# Tuning a minibinder against toluene-4-monooxygenase system protein D

The target is toluene-4-monooxygenase system protein D from Actinomycetes.

Target sequence: MKNPVGPILRMGDEVEQVIAAIEDDNPDKEIEVVDRGAYVRVQGEDRVVLTEETLRRYLGSEFEIRSLETMMSSFAGRAITTSGAIVWERISARKAAAAGKGVRA

Starting binder: PLLLSLALNGEPTPNLRGILITENSVTLQFFVDDDPDQAEPDLKVTFKKDGDGYKIVSVEVKPGALEKFEKLFSDSSPEWKKGFDEVKAFLNQ

Predicted complex (target, then binder):
Amino acid sequence: MKNPVGPILRMGDEVEQVIAAIEDDNPDKEIEVVDRGAYVRVQGEDRVVLTEETLRRYLGSEFEIRSLETMMSSFAGRAITTSGAIVWERISARKAAAAGKGVRA
Amino acid sequence: PLLLSLALNGEPTPNLRGILITENSVTLQFFVDDDPDQAEPDLKVTFKKDGDGYKIVSVEVKPGALEKFEKLFSDSSPEWKKGFDEVKAFLNQ
Repeated sequence: MKNPVGPILRMGDEVEQVIAAIEDDNPDKEIEVVDRGAYVRVQGEDRVVLTEETLRRYLGSEFEIRSLETMMSSFAGRAITTSGAIVWERISARKAAAAGKGVRA
Repeated sequence: PLLLSLALNGEPTPNLRGILITENSVTLQFFVDDDPDQAEPDLKVTFKKDGDGYKIVSVEVKPGALEKFEKLFSDSSPEWKKGFDEVKAFLNQ
């Protein structure tokens, strides 16, 4: 898989639903799921999207995208969160420059 | 901070695998080795928005990893070495 991006999730009761939501939000993309017991690596090529709307379909209407941040022990790529989604994308000078305009050191 | 600018501009990086951007924070996750299944970073640096810029508010580093990153950053470039000096300065305050 070129440019793998996506979360590493702590194993827990909600992990299967999060995986399903990721697969639903990326229907034309191969999502690789690697179960290592205590954690699960979930990755796709270049860009993976996960929306609060889809998460709530699996986990209930009160589920908040911020709860995913506490489940995520680590991740690969540039993860950009908003109130309605989290996107993991490849780290790239050209893409990073566009995404990073609102985040200045 | 120089470290944050280096990470966000996509410069060649010593084992920077993850950049988490939220509304008010940026978190950098560094790994000594290239094991894709390592669950916890060896060095995690969190910046929070402060005025028109960002400041380091947290550094988490595994025992023994600080020396490894000092070498990795120094071997990478003078800029990355200077960026890592910001991490060391935070840890010494």

Every structure and outcome here is a computer prediction, not a measurement from the bench.

## 1. N9→V, A39→L and E40→W

Together, N9→V, A39→L and E40→W are predicted to be very harmful. In the starting binder, loop residue A39 rests against the target's Y39 and makes backbone hydrogen bonds to its S73 and S74, while E40 forms a salt bridge with its R10. N9, in the binder's first helix, has no stable partner.

The mutant cannot be placed on the target with confidence. Tryptophan removes a matching charge and leucine may crowd the loop, but their effects cannot be separated. The starting design remains the running best.

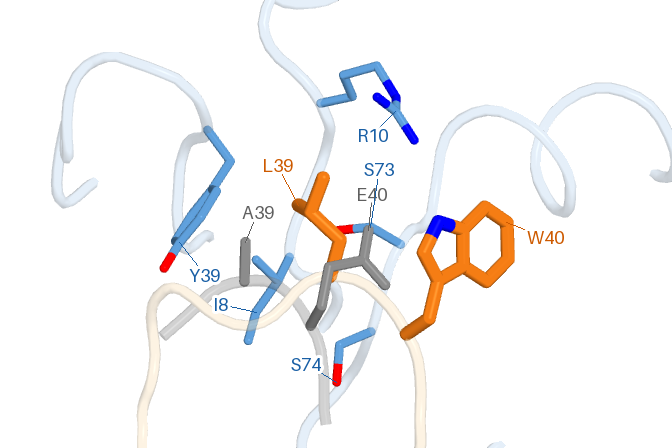
A39→L and E40→W near target R10, Y39, S73 and S74, with old side chains in gray, new ones in orange and target residues in blue. Dashes in these pictures mark polar contacts in a single prediction; the discussion ignores those that don't recur across predictions.

## 2. R17→P, G18→P and D37→A

The mutant carrying R17→P, G18→P and D37→A is also predicted to be very harmful. R17, in the binder's first strand, normally leans on target A76 and pairs its backbone with target G77, while its neighbor G18 only grazes the surface. The binder's loop residue D37 forms salt bridges with target R36 and R41.

No reliable complex emerges. Proline lacks the backbone NH used in strand pairing and alanine has no charge, so both patches may suffer.

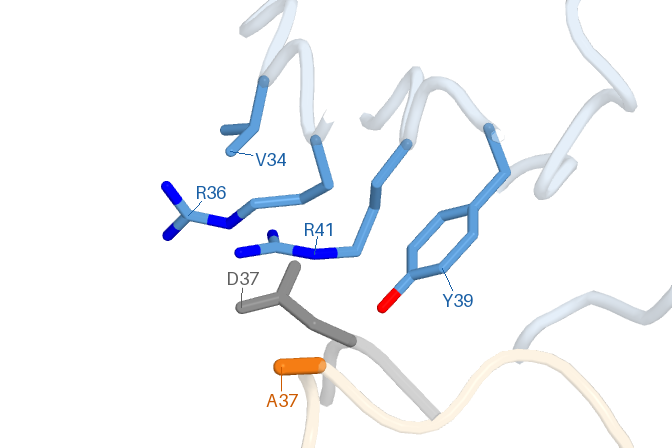
D37→A, with the mutant laid onto the earlier pose, beside target V34, R36, Y39 and R41.

## 3. P1→Q, G10→V and P36→Y

Combining P1→Q, G10→V and P36→Y is predicted to be severely harmful. Of these binder loop residues, P1 has no lasting contact, G10 brushes target A93, and P36 sits against target R41 and makes a backbone hydrogen bond to it.

The mutant's position is too uncertain to read new contacts. Glycine permits unusual turns and proline restricts the backbone, so replacing them could reshape the loops.

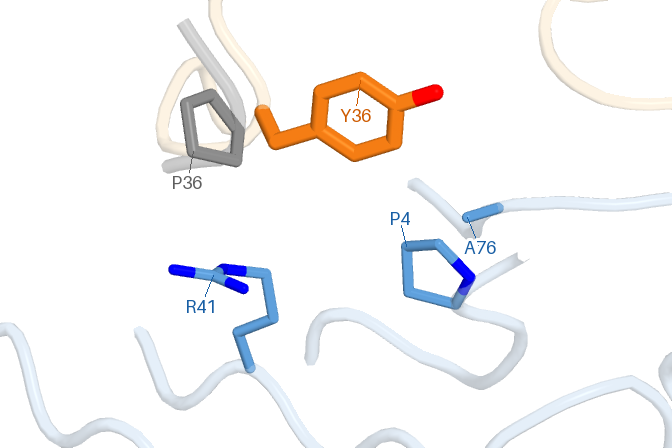
P36→Y beside target P4, R41 and A76.

## 4. S5→N, Q29→Y and E79→A

S5→N, Q29→Y and E79→A are predicted to be helpful, and this mutant becomes the running best. In the binder's second strand, Q29 lies against target S74 and F75, and Y29 keeps the same partners. An aromatic ring plausibly offers the phenylalanine a broader, less flexible surface than glutamine does.

Binder positions 5 and 79, in the first and third helices, have no consistent target contact before or after. They could still affect the fold, so the credit belongs to the set.

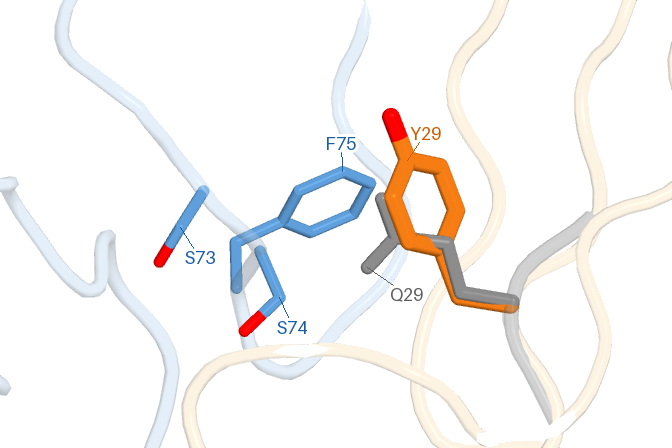
Q29→Y beside target S73, S74 and F75.

## 5. T22→L and D37→E

Added to the new running best, T22→L and D37→E are predicted to be very harmful. In the binder's first strand, T22 only skims target T81, whereas L22 settles against target E69 and T81. In the loop, E37 retains the salt bridges to target R36 and R41 but loses aspartate's close fit against R36.

Binder P36 also loses its backbone hydrogen bond to target R41, although binder E40 gains a hydrogen bond to target Y39. Glutamate's extra length may displace the loop even while the charges match.

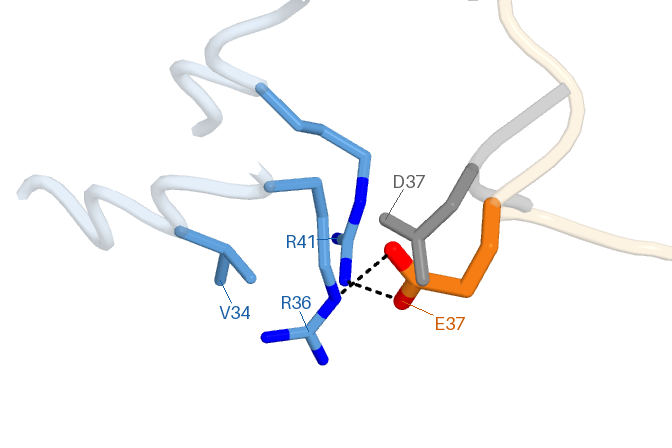
D37→E beside target V34, R36 and R41.

## 6. L16→K and E40→S

The pair L16→K and E40→S is predicted to be strongly harmful. In the binder's first strand, L16 lightly touches target I91, and K16 has no regular partner. Short, neutral S40 gives up the salt bridge to target R10 and merely brushes target S73 and S74.

The changes spread: binder R17 leaves target A76 and G77 for I91, and binder Y29 loses target S74. The lost charge pair may help to seat the wider interface, though the lysine could also be responsible.

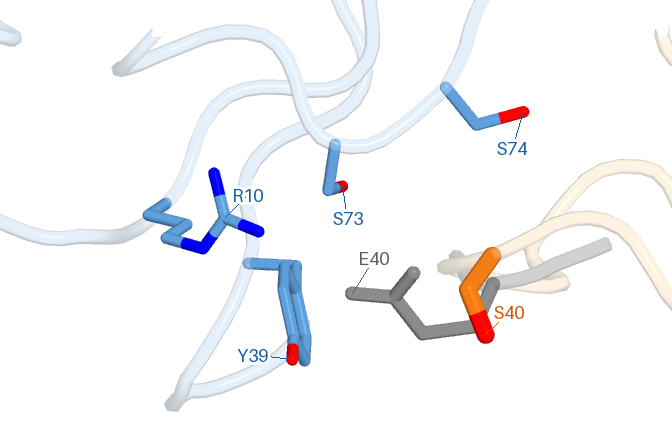
E40→S beside target R10, Y39, S73 and S74.

## 7. L20→A and F31→L

L20→A with F31→L is predicted to be harmful. From the binder's first strand, L20 reaches target F75 and A79, but alanine reaches only F75. In the second strand, leucine loses F31's faint contact with target S74.

Binder R17 picks up target F75, but hydrogen bonds from the binder to target T81 and S73 disappear, as does Y29's contact with target S74. Smaller side chains probably leave this hydrophobic patch underfilled.

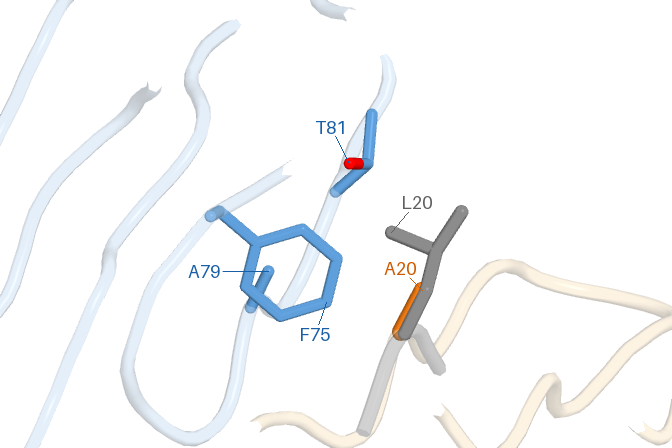
L20→A beside target F75, A79 and T81.

## 8. P1→Q, D33→K and V61→I

P1→Q, D33→K and V61→I are predicted to be harmless, with no real gain, so the running best stays. Binder positions 1 and 33 lie in loops and 61 in the fourth strand, and none engages the target consistently in either form. Binder E40 gains a hydrogen bond to target Y39 without evident benefit.

The tolerance of P1→Q here suggests that mutant 3's trouble lies with its other substitutions.

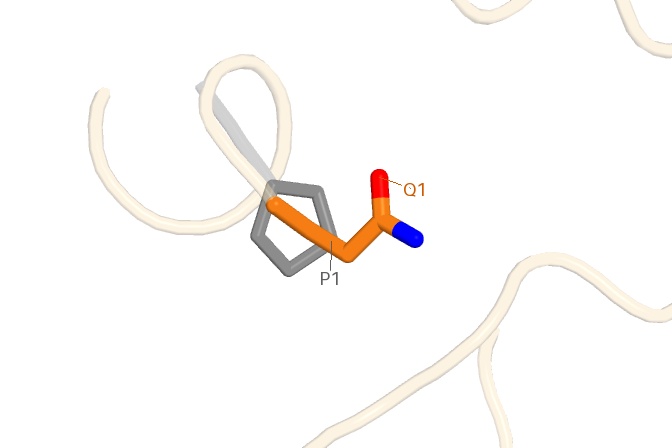
P1→Q, with no target residue close enough to be drawn.

## 9. R17→T and L20→V

Making R17→T and L20→V in the first strand is predicted to be very harmful. The original residues cover target F75, A76 and A79, and R17 pairs with the backbone of target G77. The mutant finds no convincing placement.

Threonine and valine generally suit strands, but they are shorter than the residues they replace and branch close to the backbone. Reach and shape may matter more here than a preference for strands.

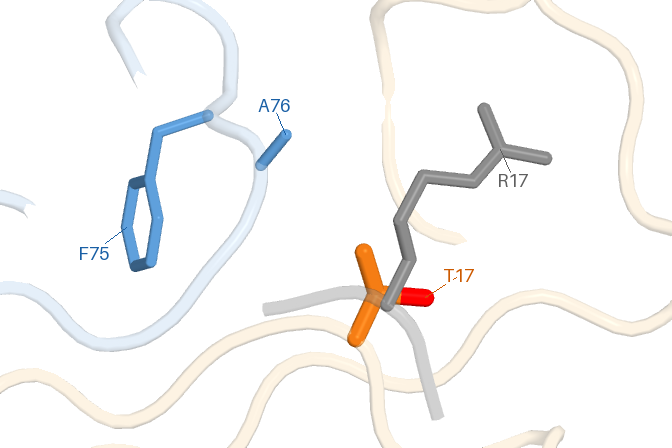
R17→T beside target F75 and A76.

## 10. P36→D and P41→Y

The loop substitutions P36→D and P41→Y are predicted to be harmful. Binder P36 holds target R41, but D36 lies against target A76 instead of pairing with that arginine. Binder Y41 loses proline's light touch on target S73 and S74.

The binder shifts, bringing its L20 onto target T81 but separating its L8 from target R78 and its R17 from target A76 and G77. The prolines may be holding the loop in a shape that fits.

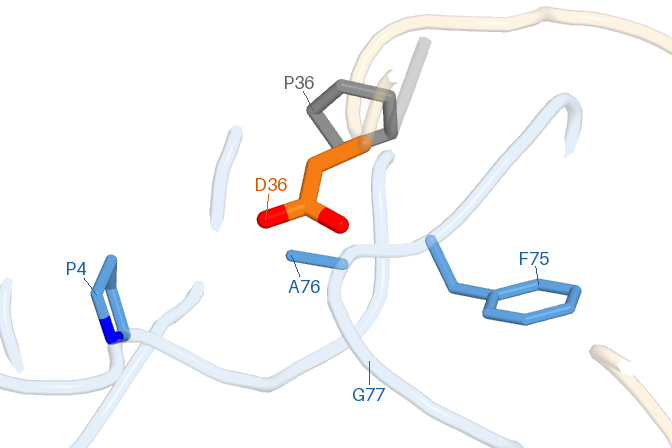
P36→D, with the old binder laid onto the new pose, near target P4, F75, A76 and G77.

## 11. D33→K and G83→A

D33→K, this time with G83→A, is predicted to be harmful. Neither the binder's loop position 33 nor its third-helix position 83 has a stable target partner before or after. Binder E40 even gains a hydrogen bond to target Y39, so the contacts do not explain the result.

Because D33→K is tolerated in mutant 8, suspicion falls on G83→A, whose added methyl group might disturb the binder's own packing.

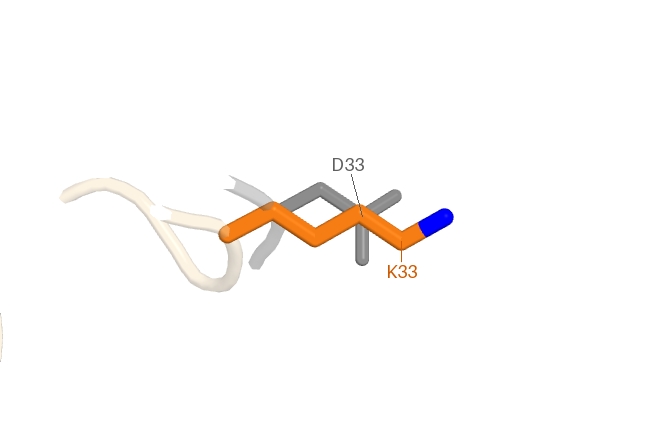
D33→K, with no target residue near enough to appear.

## 12. D37→P and A39→V

Introducing D37→P and A39→V is predicted to be highly harmful. Binder position 37 loses its salt bridges to target R36 and R41, and the proline instead meets target F75 and makes a backbone hydrogen bond to target S74. V39 only grazes that serine, giving up alanine's hydrogen bonds and its contact with target Y39.

The binder moves, losing contacts with target A76, G77 and R78. A stiffer, bulkier loop without the aspartate seems unable to keep its original seat.

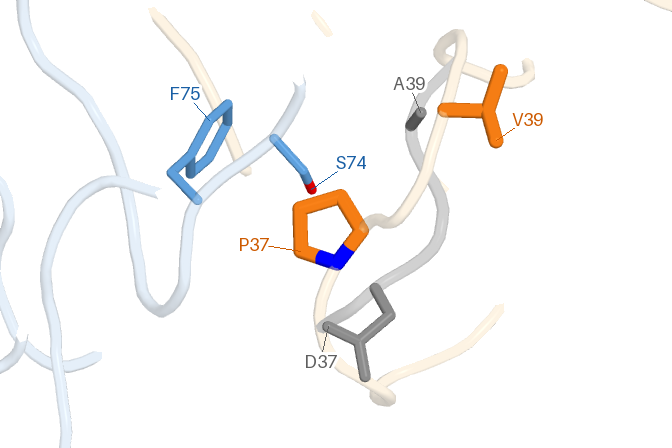
D37→P and A39→V, with the old binder laid onto the new pose, near target S74 and F75.

## 13. T22→K and S76→F

The combination of T22→K and S76→F is predicted to be helpful, and both join the running best. Where binder T22 hardly reaches target T81, K22 forms a salt bridge with target E69. A long, positive side chain is a natural partner for that acid, which mutant 5's leucine could only rest against.

Position 76, in the binder's second helix, has no persistent target contact either way, while binder P12 gains contact with target I91. The salt bridge is an appealing explanation, but it is not tested alone.

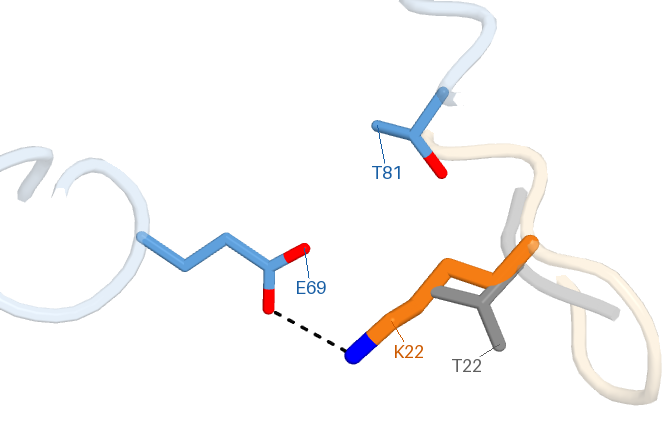
T22→K beside target E69 and T81.

## 14. N9→D and E11→I

N9→D and E11→I are predicted to be helpful and are carried into the running best. In the binder's first helix, N9 now brushes target A93 and V103, and D9 touches target S92 and A93 just as lightly. In the following loop, I11 loses E11's glancing contact with target A93, and binder P12 lets go of target I91.

These contacts do not account for the gain, which might come from the binder's local shape.

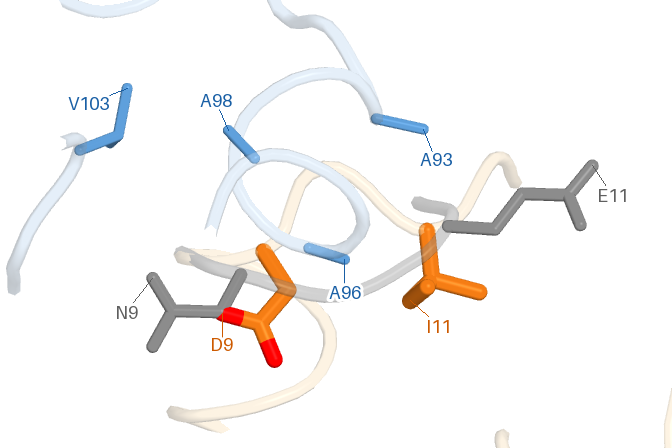
N9→D and E11→I near target A93, A96, A98 and V103.

## 15. D9→Y, D37→E and A39→N

As a set, D9→Y, D37→E and A39→N are predicted to be very harmful. Binder Y9 trades aspartate's faint contacts for a place against target R104, but E37 and N39 lose the loop's hold on target R36, R41, Y39, S73 and S74. The pose changes, and binder R17, Y29 and P36 also lose contacts.

As in mutants 1 and 12, enlarging binder residue 39 accompanies a large setback, which suggests that space there is tight.

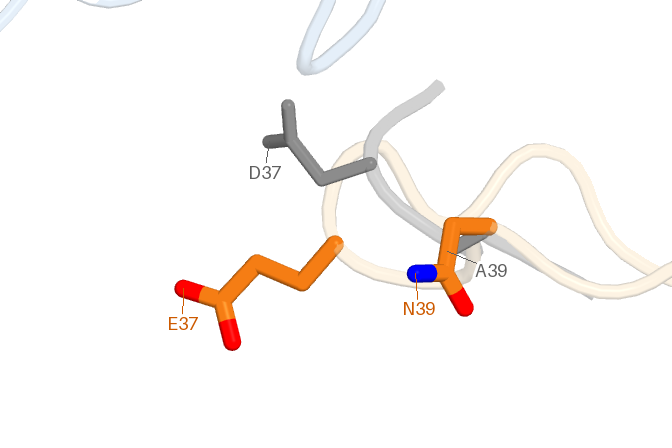
D37→E and A39→N, with the old binder laid onto the new pose and no target residue close enough to be drawn.

## 16. D9→N and T13→G

Pairing D9→N with T13→G is predicted to be harmful, so the running best is unchanged. The binder's restored N9 makes a backbone-to-backbone hydrogen bond with target R94, where D9 only skims target S92 and A93. Binder loop position 13 has no firm partner in either form.

The new bond does not explain a decline. Glycine may loosen the loop, or the aspartate's charge may be useful.

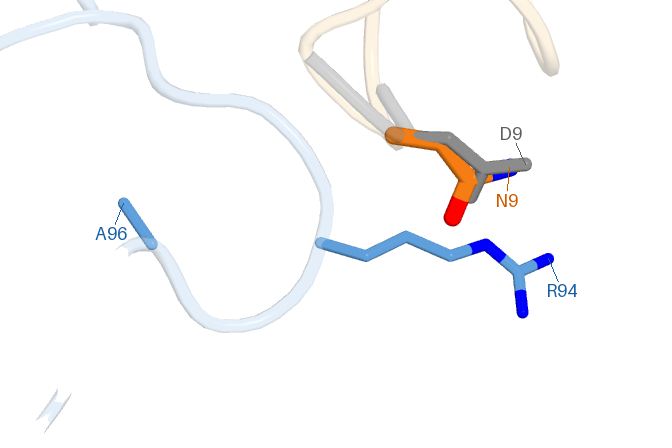
D9→N beside target R94 and A96.

## The final design

Mutant 14 is the overall best, carrying S5→N, N9→D, E11→I, T22→K, Q29→Y, S76→F and E79→A. Together these are predicted to be very helpful relative to the start, and the interface is modeled with confidence.

Final sequence: PLLLNLALDGIPTPNLRGILIKENSVTLYFFVDDDPDQAEPDLKVTFKKDGDGYKIVSVEVKPGALEKFEKLFSDFSPAWKKGFDEVKAFLNQ

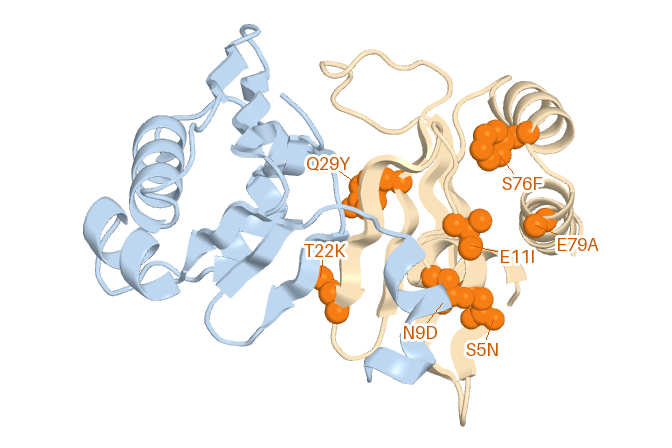
The whole final complex, with the target in pale blue, the binder in pale orange and side chains that differ from the start as orange spheres.

## What this target wants from a binder

The predictions favor a binder strand whose R17, I19 and I21 pair with the backbone of target G77, A79 and T81, supported by a backbone hydrogen bond between binder L8 and target R78. Around target F75 they favor substantial hydrophobic or aromatic side chains, here L20 and Y29. A long, positive residue at binder position 22 complements target E69, though both K22 and Y29 arrive alongside other substitutions.

They also favor a precisely shaped acidic loop: proline at 36 against target R41, aspartate at 37 for target R36 and R41, a small residue at 39 beside target Y39, and glutamate at 40 for target R10. Every mutant that alters these positions fares worse, even when the charge is preserved.

The predictions argue against enlarging binder residue 39, removing the loop's acids or prolines, putting prolines in the pairing strand, and shortening R17 or L20. In these models, a new contact elsewhere does not make up for disturbing the strand or the loop.